The target was U44-Liphistoxin-Lsp1a_1, a small cysteine-rich protein from the spider genus Liphistius, and the binder was a nanobody of 126 residues.

Target sequence: MKTLFLFLCVLLMIRQHSGAKFCTTSKDCSSQECCVQPDRAADYRQCEELGKPGDYCVLNNTPNKDGVYSGTCPCEQATICRHPCKYCFLPNCEVKENV

Starting nanobody: QVQLVESGGGLVQAGGSLRLSCAVSGRTFRIRAMGWFRQAPGKEREFVATILRVGDIPLYADSVKGRFTISRDTAKNMVFLQMNSLKIEDTALYYCAVSLKRSIRNYKDPDNYDYWGQGTQVTVSS

This is the structural model for those sequences.
């Protein structure tokens, strides 16, 4: 009983670790994440969350052949990256209307 | 769990130039914006410039646009502020700040920045 509880506590503590999860492809990340190379000079790739409504995004953000994105992840499936918004500096993830 | 150390402040004549540096260390993987604020004695902390990781987009206060340039060296986790055509009113304590928020709507608001340096003094004399 206590041994199983200690294992569960350790597993919960591991899941709550605030460090980055490194990845090789987006398959290494959860379904709500993508593998991103944060910039061209980075020698690492990390899992980051998909864009939520209102988040900044990049238009035509296509992954490389390994499924790795440059700079930021795409918007989540229920949203789309939209510009031009005359008063927005950057494109934002917006909820799709009329599927 | 992020530390910021500014350097490069000093005394400079009006019309001169100065380059500030900020070394960022610790848990840097989640940083989404790096920027500069300044505070003159008796005034509120004022936005100067920030650079967004999304699109590598620099954003400036109107009072410094065209004179100041923000840039970063991502391999070294550094952010820089090149200050040209300095004016007496640019005299202030300059702070480096970083945000972990993917999208800062109000990037001029200090409350959107999560970690701060101790500041470096810039003094512009006539």
């Amino acid at each position: 009983m206590k041994t199983l509880f200690l294992f569960l506590c350790v597993l919960l503590m591991i899941r709550q670790h605030s460090g980055a999860k490194f990845c090789t492809t987006s398959k290494d990340c959860s379904s709500q994440e993508c593998c991103v190379q944060p910039d061209r000079a980075a020698d690492y790739r990390q899992c980051e969350e998909l864009g939520k409504p209102g988040d900044y995004c990049v238009l035509n953000n296509t992954p490389n052949k390994d499924g790795v994105y440059s700079g930021t992840c795409p918007c989540e499936q229920a949203t789309i990256c939209r510009h031009p918004c005359k008063y927005c500096f950057l494109p934002n993830c917006e909820v799709k209307e009329n599927v | 769990q992020v530390q910021l150390v500014e350097s490069g402040g000093g005394l400079v004549q009006a019309g001169g130039s100065l380059r500030l540096s900020c070394a960022v260390s610790g848990r840097t993987f989640r940083i989404r914006a790096m920027g500069w604020f300044r505070q003159a004695p008796g005034k509120e902390r004022e936005f100067v410039a920030t650079i967004l990781r999304v699109g590598d987009i620099p954003l400036y206060a109107d009072s410094v646009k065209g004179r100041f340039t923000i840039s970063r060296d991502t391999a070294k986790n550094m952010v820089f502020l090149q200050m040209n055509s300095l004016k007496i009113e640019d005299t202030a304590l300059y702070y480096c700040a970083v945000s972990l928020k993917r999208s800062i709507r109000n990037y001029k608001d200090p409350d959107n920045y999560d970690y701060w340096g101790q500041g470096t003094q810039v003094t512009v004399s006539s």

The site consisted mostly of loops and short strands. It offered the acidic target residues D39, E48 and D55, exposed backbone, and nonpolar surface at Y56, F89 and L90. Initially, the nanobody's R32 and R53 formed salt bridges with target E48, its R72 with D39, and its R102 with D55. Residues are numbered sequentially along each chain, not by an antibody scheme. All structures were computed, and every judgment of binding came from prediction rather than measurement. Each step mutated the working design, the best nanobody so far, and was compared with it.

The K101S+N112G variant, modelled in complex with the target, was seemingly a stronger binder. Neither CDR3 position touched the target steadily, before or after. Nearby, however, the binder's R102 gained contact with target Y56 and T72, and its I104 with L90, although the salt bridge to target D55, a hydrogen bond to D39 and binder S103's contact with Y56 disappeared. The smaller residues may have let the loop settle differently. Both mutations entered the working design.

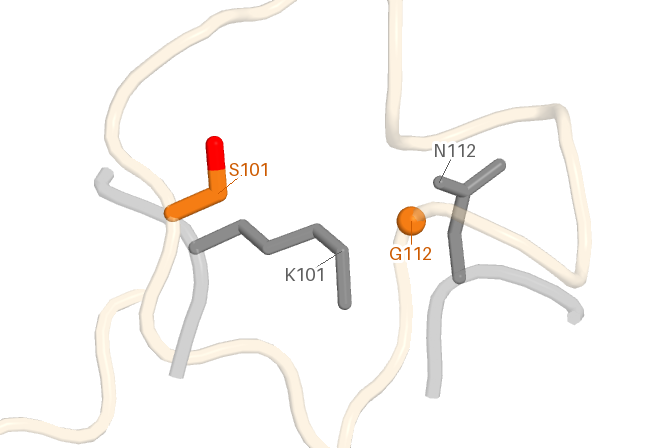
K101S+N112G, with no target residue near enough to draw; close-ups show old side chains in gray, new ones in orange and target residues in blue. Only one of the repeated predictions is pictured each time, with dashes for its possible hydrogen bonds; the description keeps to bonds found in a majority of the models.

For R30N, the predicted binding verdict was unfavorable. This CDR1 arginine had only grazed target C47, and asparagine found no lasting partner. So faint a contact hardly explained the decline, though a positive charge may have been useful near an acidic site. Arginine stayed.

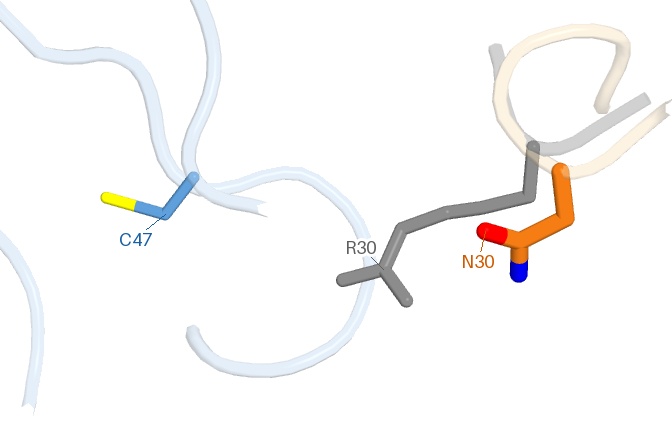
R30N beside target C47.

P58V+I104A appeared inconsequential for predicted binding. Position 58, in CDR2, lay clear of the target with either residue. In CDR3, I104 had rested against target L90, and alanine reached both L90 and Y56. A small nonpolar residue was apparently tolerated there, at least in this pairing, but neither mutation was kept.

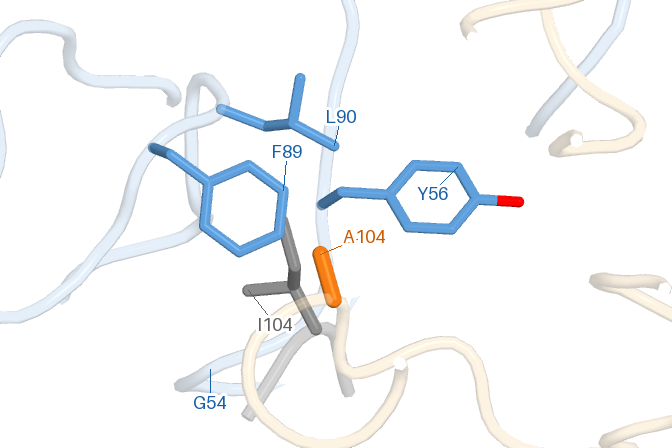
I104A with target G54, Y56, F89 and L90.

In this binder, R102Y+I104F was predicted to reduce binding sharply. R102 had lain against target D55, Y56 and T72, hydrogen bonding to T72 and to the backbone of Y56 and C73, while I104 touched L90. The variant could not be placed reliably, so its contacts were unknown. Losing arginine's hydrogen bond donors or crowding CDR3 with aromatic rings could each have been responsible. The pair was discarded.

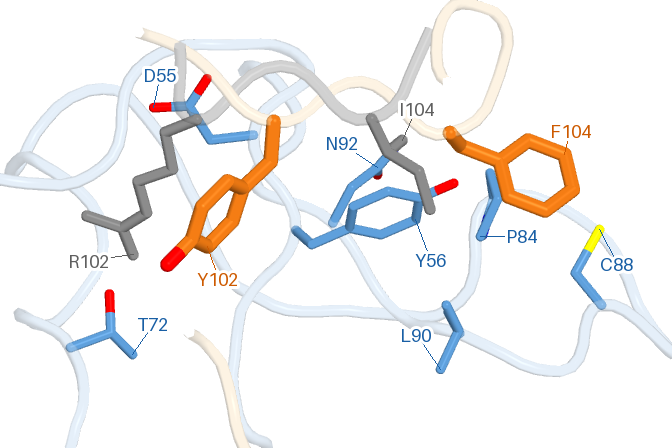
R102Y+I104F among target D55, Y56, T72, P84, C88, L90 and N92.

Y107F was predicted to strengthen binding to the target. The CDR3 tyrosine had touched target Y56, whereas phenylalanine met both Y56 and L90. The binder's I104 also gained contact with target Y56 and N92, and a backbone hydrogen bond with G54. A hydroxyl is costly to bury without a partner, so removing it plausibly let the ring sit better on this nonpolar patch. F107 joined the working design.

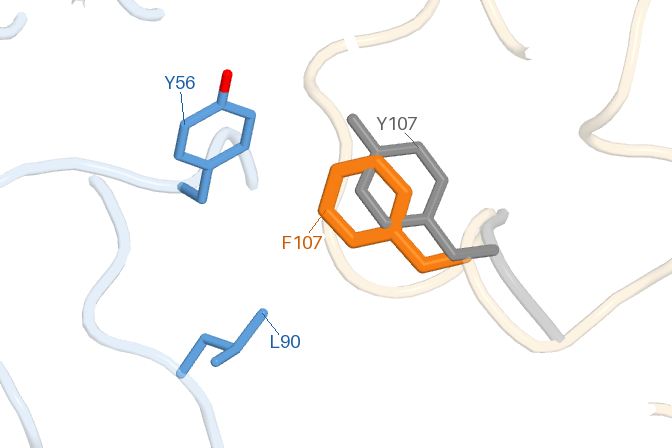
Y107F against target Y56 and L90.

The modelled R53A+I104K variant was seemingly a much weaker binder. In CDR2, R53 had leaned on target P38, paired with E48 and hydrogen bonded to the backbone of G71; alanine did none of this. Lysine at 104 merely brushed target Y56, giving up L90, N92 and the bond to G54. The nanobody shifted, its R30 taking over R53's partners while its F29 left target A20, F22 and Y44. Either mutation might have caused the decline, and both were dropped.

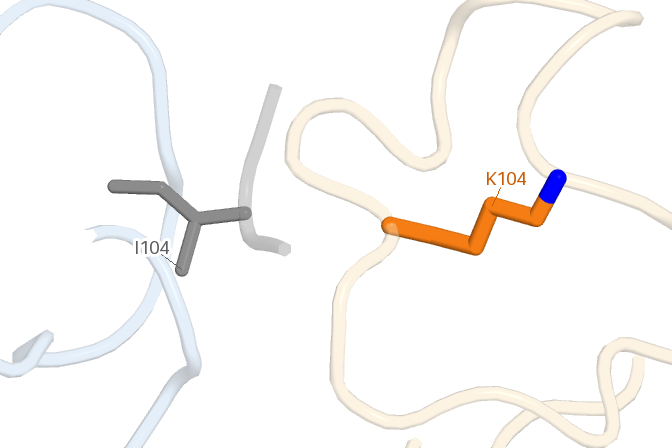
I104K, with the old binder laid onto the new pose and no target residue near enough to draw.

The computed binding verdict on R27K+R102H was strongly unfavorable. In CDR1, lysine traded arginine's glancing contacts with target Q16 and G19 for a firmer one with H17. Histidine at 102 kept contact with target D55 and the main-chain pairing with Y56, but lost the other bonds to Y56, T72 and C73, and the binder's F107 parted from L90. The shorter, largely neutral histidine seemed the likelier cause, although it was not tested alone. Neither mutation was retained.

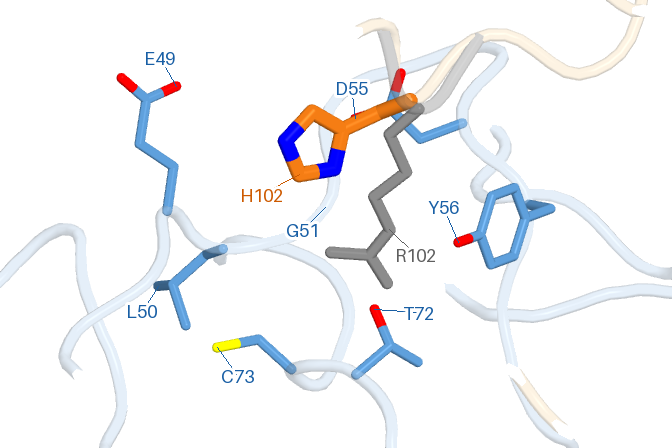
R102H with target E49, L50, G51, D55, Y56, T72 and C73.

L59F appeared detrimental to predicted binding. Both side chains at this CDR2 position touched target L90. With phenylalanine, the binder's R32 gained a backbone hydrogen bond to target Y56, but its I104 lost G54 and N92, and its F29 lost F22. The larger ring may have nudged CDR3 out of place, and leucine remained.

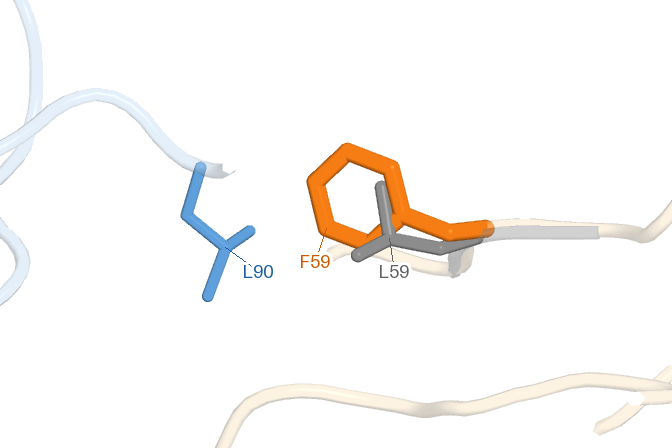
L59F beside target L90, with the old binder laid onto the new pose.

In the model, R30V reduced binding. Arginine had skimmed target G19, while valine settled against E48, and the neighboring binder residue F29 came away from target A20, F22 and Y44. Valine could offer that carboxylate no polar partner and, like asparagine earlier, it removed a positive charge that may have helped. R30 was kept.

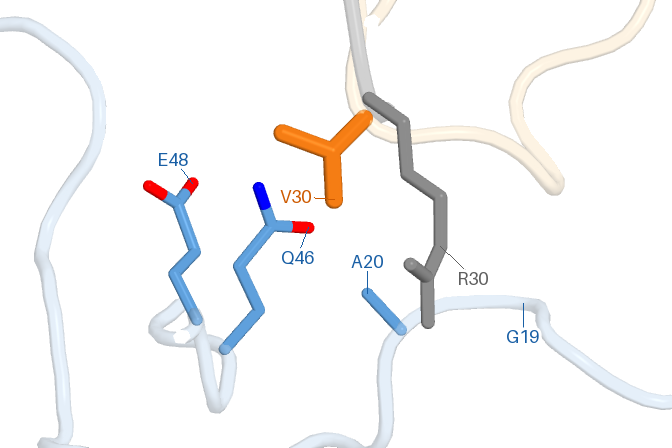
R30V near target G19, A20, Q46 and E48.

I104K+F107Y was expected to weaken binding to the target greatly. The original CDR3 residues had jointly covered target Y56 and L90, and no dependable arrangement emerged for the variant. It put a charge into that nonpolar cluster and restored the hydroxyl whose removal had been favored, so both mutations may have contributed. Neither went forward.

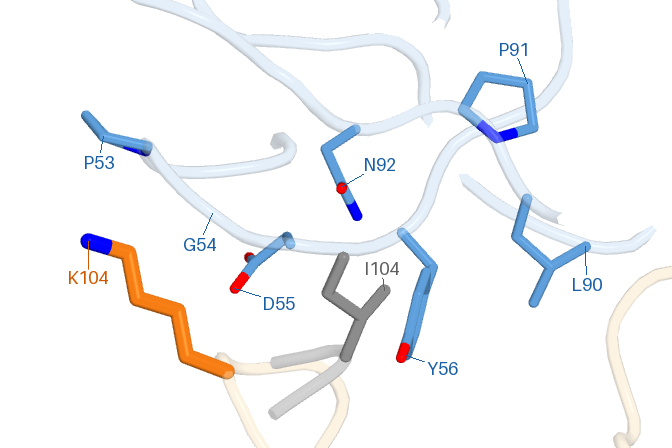
I104K with target P53, G54, D55, Y56, L90, P91 and N92.

Modelled with the target, the R53L+F107K variant seemed a far weaker binder. Neither new residue held a steady contact, so R53's links to target P38, E48 and G71 vanished along with F107's to Y56 and L90. The binder's R30 again took up R53's partners as its F29 lost contacts. That repeated substitution suggested a spot suited to arginine, though it did not rescue the variant, which was set aside.

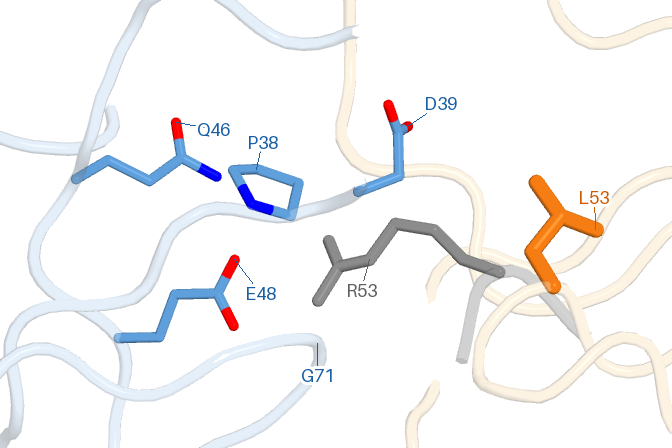
R53L near target P38, D39, Q46, E48 and G71.

For I104Y, the verdict on predicted binding was markedly unfavorable. Tyrosine touched target F89 and L90 but surrendered Y56, N92 and the backbone bond with G54. The binder's F107 also lost L90, and new CDR1 contacts with target S18 and G19 did not compensate. Given the earlier tolerance of alanine, the ring was probably too bulky for this position. Isoleucine stayed.

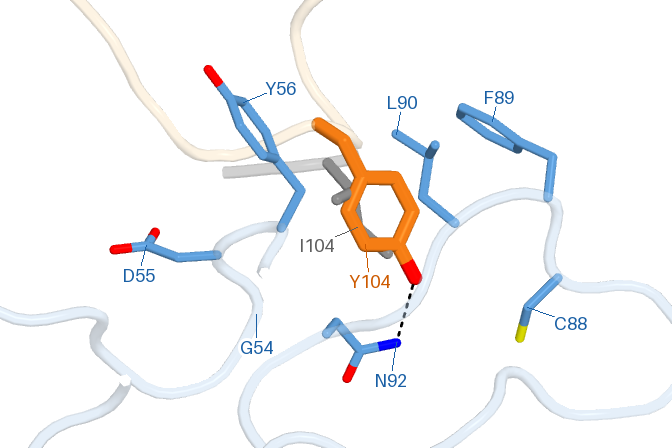
I104Y among target G54, D55, Y56, C88, F89, L90 and N92.

F29D+S103N appeared beneficial to binding in the prediction. In CDR1, aspartate gave up phenylalanine's contacts with target A20, F22 and Y44 but preserved the backbone hydrogen bond to Q46. In CDR3, serine had scarcely reached target G54 and D55, whereas asparagine lay against G54 and hydrogen bonded to the backbone of P53. That bond offered a plausible explanation, but the mutations' contributions were not separated. Both passed into the working design.

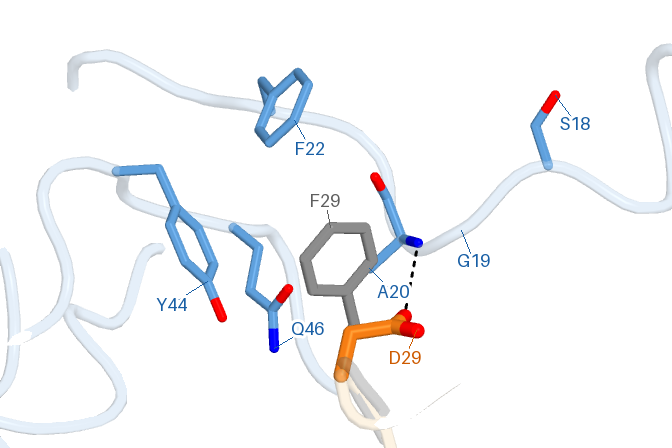
F29D with target S18, G19, A20, F22, Y44 and Q46.

In this binder, N103G substantially reduced predicted binding. Glycine made a backbone hydrogen bond to target D55 but lost asparagine's hold on P53 and G54. The binder's L52 gained target L90, while its F107 lost L90 and its I57 lost Y56. Removing the side chain probably both released an anchor and loosened CDR3. N103 was retained.

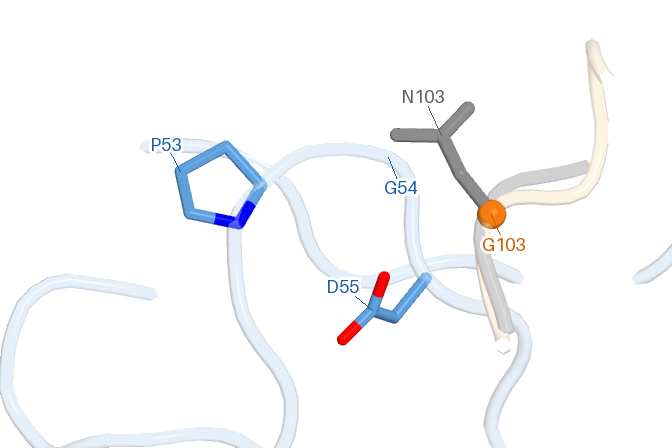
N103G beside target P53, G54 and D55.

L59R+F107Y was computed to weaken binding to the target severely. Leucine had touched target L90, and phenylalanine both L90 and Y56, but both replacements moved to F89. The binder's I57 and R102 also lost packing against Y56, and new hydrogen bonds to target D39 and E49 did not make up the difference. More polar side chains seemingly unsettled the nonpolar cluster, and the pair was rejected.

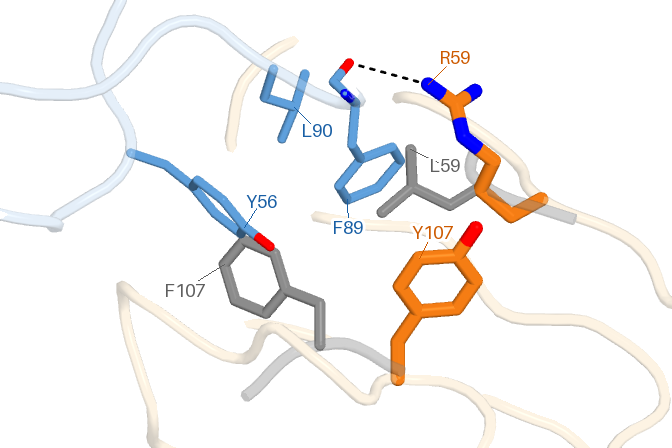
L59R+F107Y with target Y56, F89 and L90.

The D29E variant, modelled in the complex, was seemingly no different as a binder. Both acidic residues made the same backbone hydrogen bond to target Q46, an interaction that would depend little on side-chain length. Aspartate stayed.

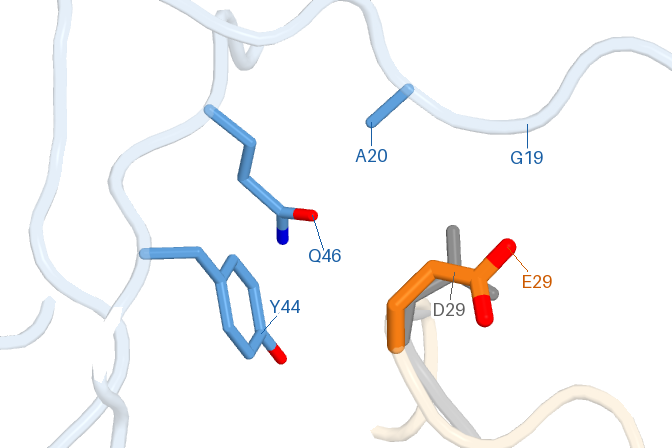
D29E near target G19, A20, Y44 and Q46.

The best design overall carried F29D+K101S+S103N+Y107F+N112G. Its predicted binding was far better than that of the starting nanobody, although confidence in the modelled interface was only moderate.

Final nanobody: QVQLVESGGGLVQAGGSLRLSCAVSGRTDRIRAMGWFRQAPGKEREFVATILRVGDIPLYADSVKGRFTISRDTAKNMVFLQMNSLKIEDTALYYCAVSLSRNIRNFKDPDGYDYWGQGTQVTVSS

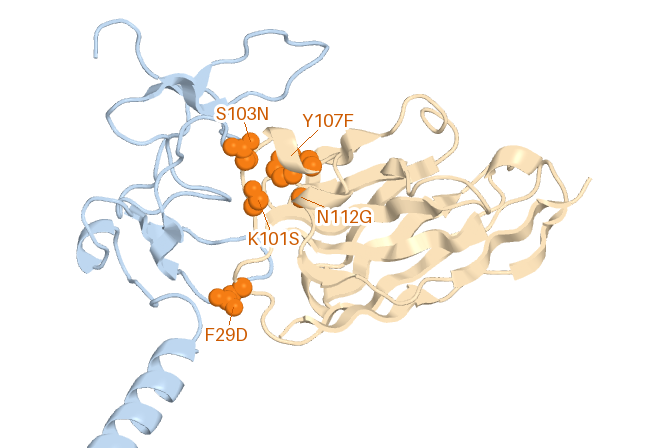
The whole final complex, with the target in pale blue, the binder in pale orange and side chains that differ from the start as orange spheres.

The predictions favored a binder that covered target Y56 and L90 with closely fitting nonpolar side chains: leucine at 59, a compact aliphatic residue at 104 and phenylalanine at 107, supported by binder L52, V54 and I57. Beside that patch, they favored arginine at 102 to hydrogen bond with target Y56, T72 and C73, and asparagine at 103 to reach the backbone of P53. Binder R32 and R53 met the charge of target E48, and binder R72 that of D39. The case for R53 and R102 rested on their contacts and on paired mutations. Arginine was also preferred at 30 despite little contact, while position 29 held target Q46 through its backbone and accepted either acidic residue. The features to avoid, on these predictions, were aromatic bulk at 59 or 104, a hydroxyl at 107, glycine at 103 and, on the evidence of paired mutations, positive charge within the cluster around target Y56 and L90.